Side-chain replacements in a minibinder against a universal stress protein

The target is a universal stress protein from Lactobacillaceae, or possibly one domain of it. The binding site combines helix, strand and loop residues from near both ends of its chain.

Target sequence: MWLEVVIMFKNILVPLDGSKDSFKALAYAKEMAQMFSATLFVTTIIDPSVAIPAGVPSVGGIVPVQVELNVREEAAHVIDEAKKELAGTNILVKYTIVSGTVNDEIATNLPEKEEIDLIVLGKSGKSALEKLIVGSVTKYVVQHAEVPVLVTEAASE

Starting binder, 66 residues: MKEITFEEVDQEFEKIKKEAYKKYGEDAILKPVPLIHYKKSTILLIIFVKVGGRTYPFIRLYKLRQ

Computed backbone of the complex, before any changes:
Amino acid sequence: MWLEVVIMFKNILVPLDGSKDSFKALAYAKEMAQMFSATLFVTTIIDPSVAIPAGVPSVGGIVPVQVELNVREEAAHVIDEAKKELAGTNILVKYTIVSGTVNDEIATNLPEKEEIDLIVLGKSGKSALEKLIVGSVTKYVVQHAEVPVLVTEAASE
Amino acid sequence: MKEITFEEVDQEFEKIKKEAYKKYGEDAILKPVPLIHYKKSTILLIIFVKVGGRTYPFIRLYKLRQ
């Protein structure tokens, strides 16, 4: 059965964490958005519970102002890199930085809020040190998302 | 919906490529998309077909058998 009429991706989510794998995912999301004339949601997620650098105590979920500013500056840099990658396209792109639990935002909250119908992920993220490990976020999203999930291959460079 | 195993995915991509060449011509440029997972046992195989400055999706849906 061919689902050419049924499979129409309109809202594509590509979460970015600054890793090479996430930018490889962005490149594929760009092609998908062009193919289906979809809106591309480029989102960086700040999880306050895990965004704190080693050695910085978190008391009641409150972080020092300097740490919060650094984290938001890093997220803004990632968004600026994505804008460069998408420059010159006719894709409608919505860039956002959201705060929340990464797994929940990607698998559930953002898809429900923005009516996402395709999630595009890299195989691993920033925290993966081993070359063959599928990231915990990617594994969780594939298992829990109610929409299709495209998982890109690891960046070779 | 056709059922395949993980080991058969590459073979199915090759079959889809042959069908795409037949439909769009042998001078088409084919770009397979990474495997798309949907629900517990469904996968989508997509090949982008570039012909004459246009790009077309060639999509097949499969049930994944253990």

All structures here are computed, and every change in binding is a prediction rather than a measurement. Each design is made from the parent sequence, meaning the best binder so far, and replacements always refer to the binder.

1. My guess from the prediction is that I59S weakens binding. Ile59, on the binder's third strand, rests against target Ile7, and with serine there the complex cannot be modelled reliably. Losing a hydrophobic contact may be the cost in this setting. The parent sequence stays.

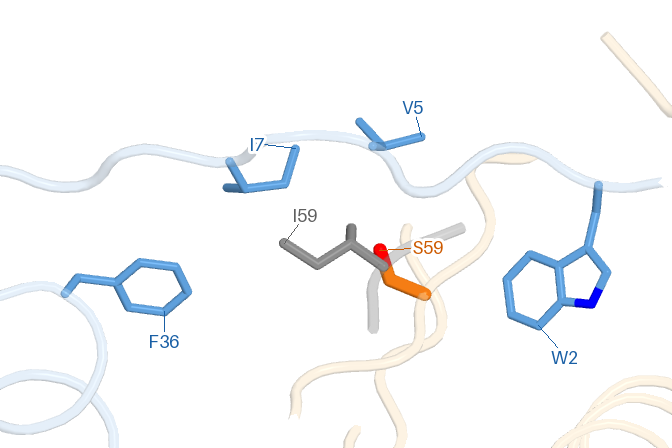
Close-up of I59S, with the old side chain gray, the new one orange, and target Trp2, Val5, Ile7 and Phe36 blue. Only one of the repeated predictions is pictured each time, with dashes for its possible hydrogen bonds; the discussion ignores those that don't recur across predictions.

2. Next to the parent sequence, the variant with V33P and F48M is predicted to bind worse. In the parent, binder Val33 touches target Met32 and Leu150, while binder Phe48 touches target Met32 and Met35. The variant has no dependable pose. Proline may disrupt the first strand, but the two effects cannot be separated, and neither replacement is kept.

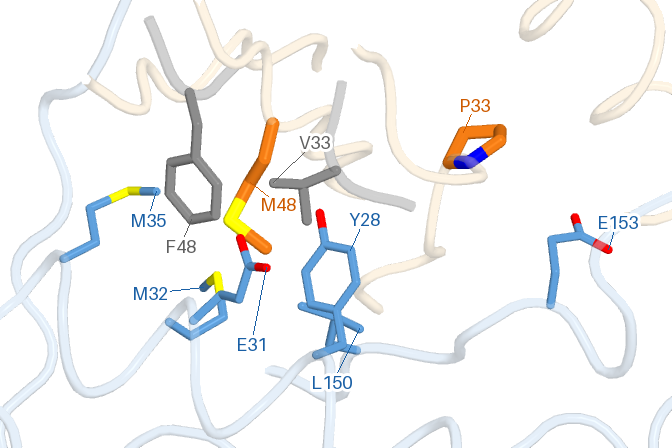
V33P and F48M, with target Tyr28, Glu31, Met32, Met35 and Leu150.

3. The computed verdict on T55S is essentially unchanged binding. Threonine and serine on the third strand both lie against target Met35, suggesting that threonine's extra methyl group adds little. The parent keeps Thr55.

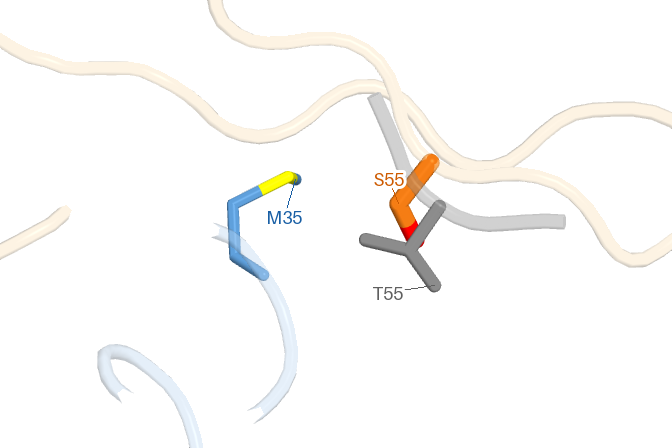
T55S beside target Met35.

4. With H37L in place, the target is predicted to be engaged about as well as by the parent sequence. Like histidine, leucine on the first strand touches target Val142 and forms a backbone hydrogen bond with target Val149, which needs no particular side chain. Binder Lys40 gains target Gln143, while binder Val33 loses target Leu150. His37 stays.

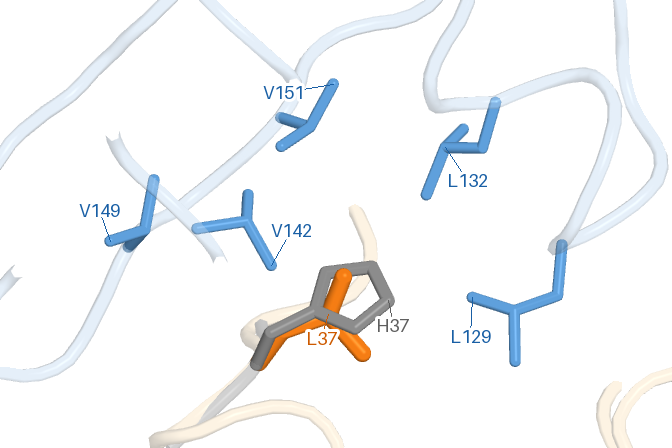
H37L with target Leu129, Leu132, Val142, Val149 and Val151.

5. If E19D is applied to the binder, binding is expected to stay roughly flat. Position 19 lies in the first helix, where neither acid makes lasting contact with the target. A new contact between binder Leu61 and target Val5 brings no evident benefit, and the replacement is dropped.

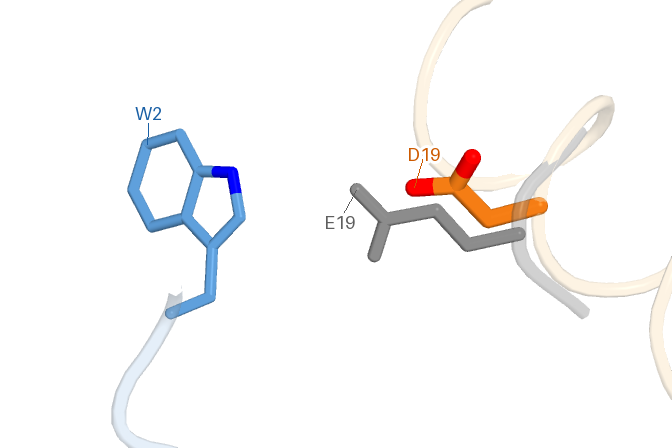
E19D with target Trp2.

6. Modelling of L35I against the target places it above the parent sequence. Leu35, on the first strand, only grazes target Val149, Leu150 and Val151, whereas isoleucine settles against target Phe9, Leu118, Pro148 and Leu150. The binder also shifts. Its Ile36 and His37 gain hydrogen bonds to the backbones of target Val149 and Glu146, respectively. Its Val33 trades target Met32 for Tyr28, and its Pro34 leaves target Tyr28 and Leu150. The gain plausibly reflects both better hydrophobic burial and the new seating. L35I is carried forward.

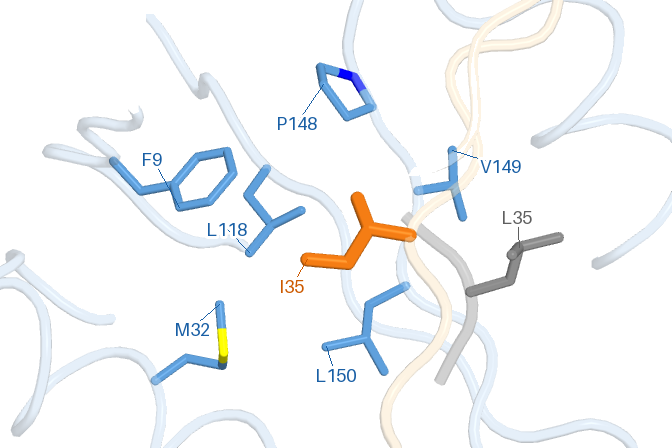
L35I, with the old binder laid onto the new pose, near target Phe9, Leu118, Pro148 and Leu150.

7. Going by the model, my guess is that K39R weakens binding. Both residues at this loop position form a salt bridge with target Glu146, but only lysine also touches target His144 and hydrogen bonds to its backbone. Keeping the charge is apparently not enough, and Lys39 stays.

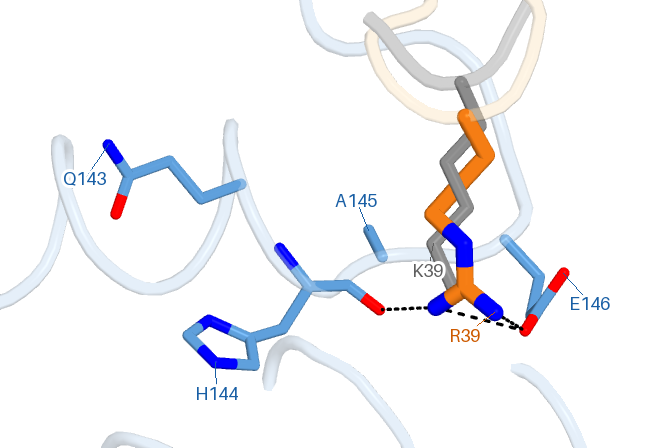
K39R with target Gln143, His144, Ala145 and Glu146.

8. Next to the parent sequence, the F48M variant is predicted to bind better. This second-strand position keeps target Met35 and exchanges target Met32 for Glu31, while binder Arg60 gains target Trp2. Flexible methionine may fit the helix surface better than a rigid ring. F48M is kept. Design 2 gave no sign of this benefit, but it included a proline and had a different parent.

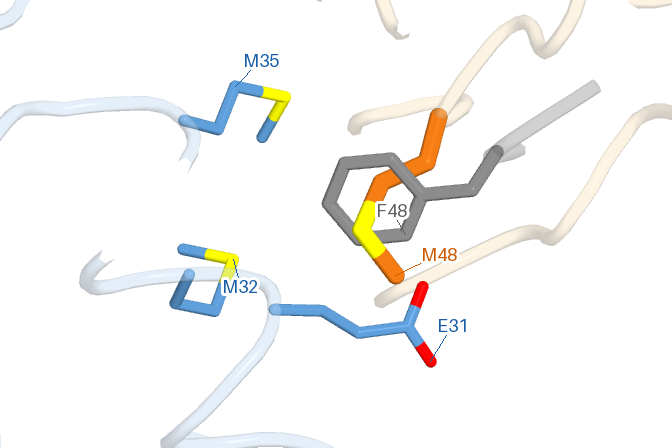
F48M with target Glu31, Met32 and Met35.

9. The computed verdict on K31M with I35G is greatly reduced binding. In the parent's first strand, Lys31 leans on target Tyr28 and forms a salt bridge with target Glu31, while Ile35 fills the hydrophobic patch. No reliable pose emerges for the variant. Removing the charge and removing the buried side chain could both contribute, and both replacements are discarded.

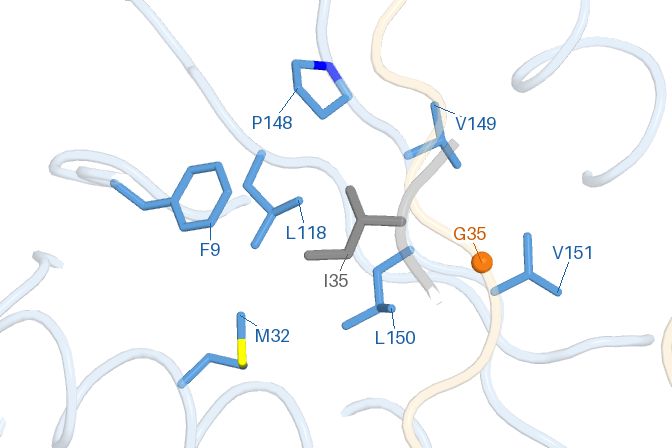
I35G with target Phe9, Met32, Leu118, Pro148 and Leu150.

10. With K50R in place, the modelled binder engages the target about as well as the parent sequence. Lys50, on the second strand, has a salt bridge to target Glu31, whereas arginine finds no stable partner. That bridge therefore seems dispensable, though the parent retains it.

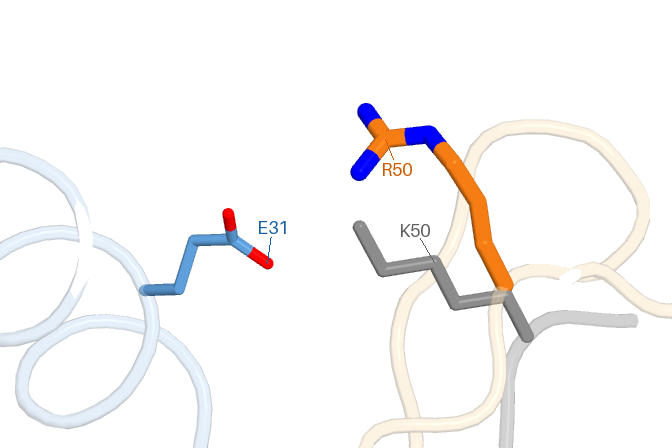
K50R with target Glu31.

11. If H37M is applied, predicted binding goes down sharply. Binder His37 now hydrogen bonds to the backbone of target Glu146 and lies along target Glu146, Val147 and Pro148. Methionine retains only Pro148. Leucine was probably tolerated in design 4 because histidine did not make these contacts in the earlier pose. His37 stays.

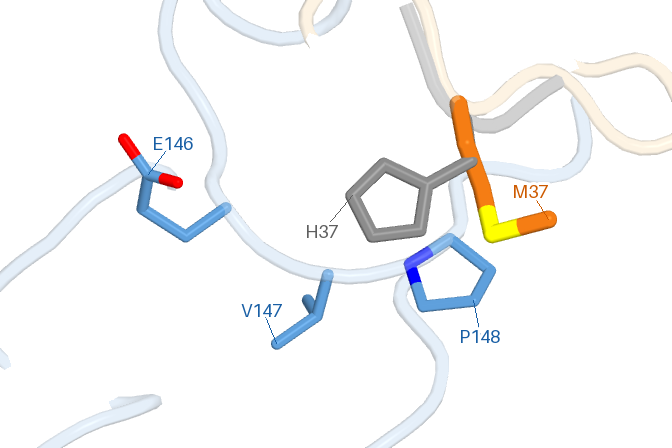
H37M with target Glu146, Val147 and Pro148.

12. Modelling of K31Y with I36W places the design far below the parent sequence. Tyrosine cannot form binder Lys31's salt bridge to target Glu31, and bulky tryptophan might disturb the backbone pairing between binder position 36 and target Val149. Without a trustworthy pose, both explanations remain conjecture. Neither replacement is kept.

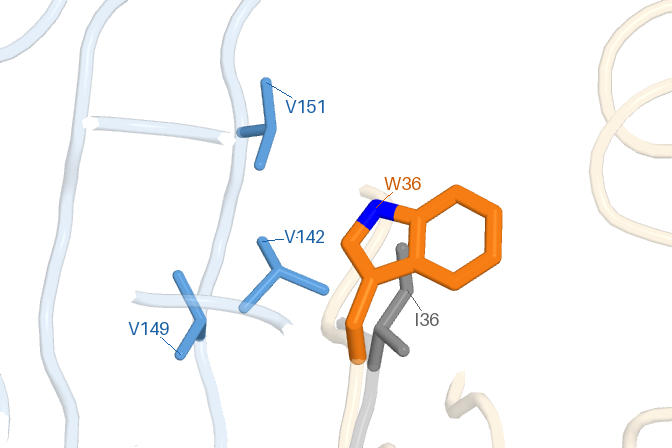
I36W with target Val142, Val149 and Val151.

13. My guess from the prediction is that L44K with I59V leaves binding about unchanged. Binder Leu44 and Ile59, on the second and third strands, both touch target Ile7. Afterwards, Val59 rests on target Met8, Lys44 only brushes it, and binder Arg60 loses target Trp2. This part of the interface appears adaptable. The parent sequence stays.

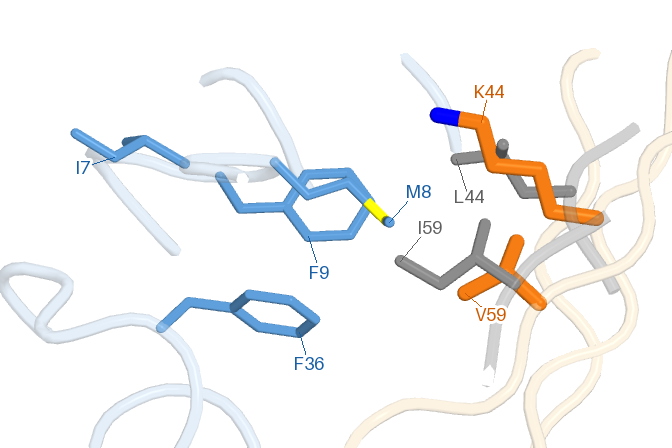
L44K and I59V with target Ile7, Met8, Phe9 and Phe36.

14. Next to the parent sequence, the I35F variant is predicted to bind far worse. Phenylalanine loses all of isoleucine's contacts, probably because the ring is too large for the patch. The binder shifts, bringing its Pro34 onto target Tyr28 and Leu150 and its Ile36 onto target Pro148. Its Lys31 and Val33 leave target Tyr28, and the backbone bond to target Val149 breaks. Ile35 stays.

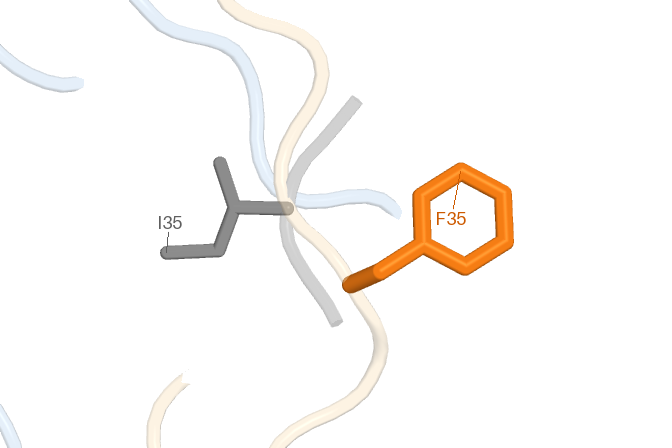
I35F, with the old binder laid onto the new pose.

15. The computed verdict on Y38M with I59S is improved binding. In the binder's loop, methionine touches target Val142 and Gln143 just as tyrosine does. Ser59 only skims target Trp2, Val5 and Ile7, giving up isoleucine's firmer contact with Ile7, and binder Lys39 loses its hydrogen bond to target His144. These contacts do not explain the gain. I59S alone was unfavorable in design 1, but on another parent, so neither replacement can take the credit. Both are carried forward.

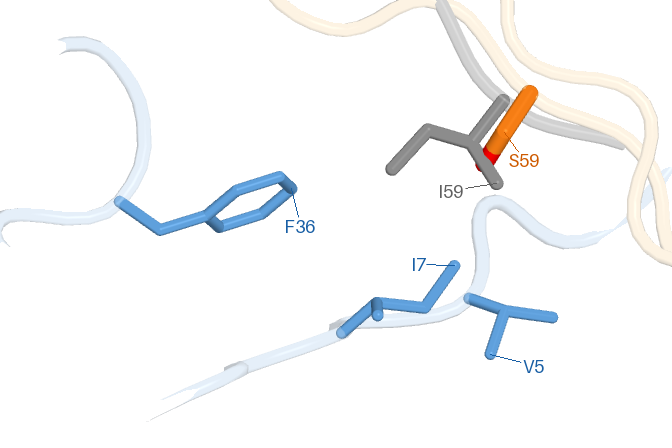
I59S with target Val5, Ile7 and Phe36.

16. With I35L and I46L in place, the target is predicted to be engaged better than by the parent sequence. Binder Leu35 keeps target Phe9, Leu118 and Leu150 and swaps Pro148 for Met32, a much closer fit than leucine has in the starting design. On the second strand, Ile46 hardly reaches target Phe9, Met32 and Phe36, whereas Leu46 sits against Phe36. Binder His37 also gains contact with target Glu146. The leucines may fit well as a pair, but their separate effects are unknown. Both are kept.

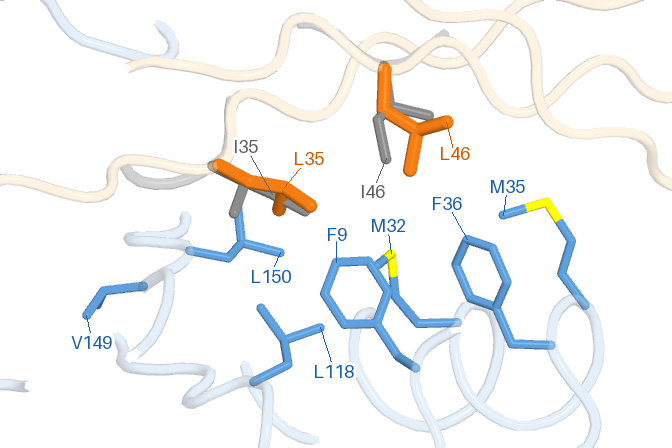
I35L and I46L with target Phe9, Met32, Phe36, Leu118 and Leu150.

Design 16 is the best overall, with a confidently modelled interface and far better predicted binding than the start. It carries Y38M, I46L, F48M and I59S, with position 35 back at leucine.

Final sequence: MKEITFEEVDQEFEKIKKEAYKKYGEDAILKPVPLIHMKKSTILLLIMVKVGGRTYPFSRLYKLRQ

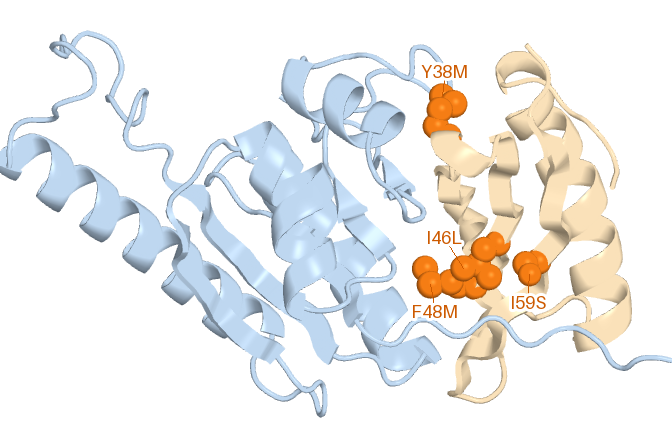
The final complex, with the target pale blue, the binder pale orange, and side chains that differ from the start as orange spheres.

Against this target, the predictions favor a binder strand that pairs with target Val149 through the backbone of position 36. Position 35 should set a medium-sized aliphatic side chain, isoleucine or leucine depending on its surroundings, against target Phe9, Leu118 and Leu150. Binder His37 and Lys39 are preferred at the target loop around Glu146. Along the target helix from Tyr28 to Phe36, the favored binder offers flexible Met48, hydrophobic Val33 and Leu46, and positively charged Lys31 opposite target Glu31. Binder positions 19, 50 and 55 tolerate conservative replacements.

Once the strand is seated, the predictions argue against phenylalanine at 35, methionine at 37 and arginine at 39. Proline at 33, glycine at 35, tryptophan at 36 and loss of the charge at 31 are also suspect, although each appears only alongside a second replacement.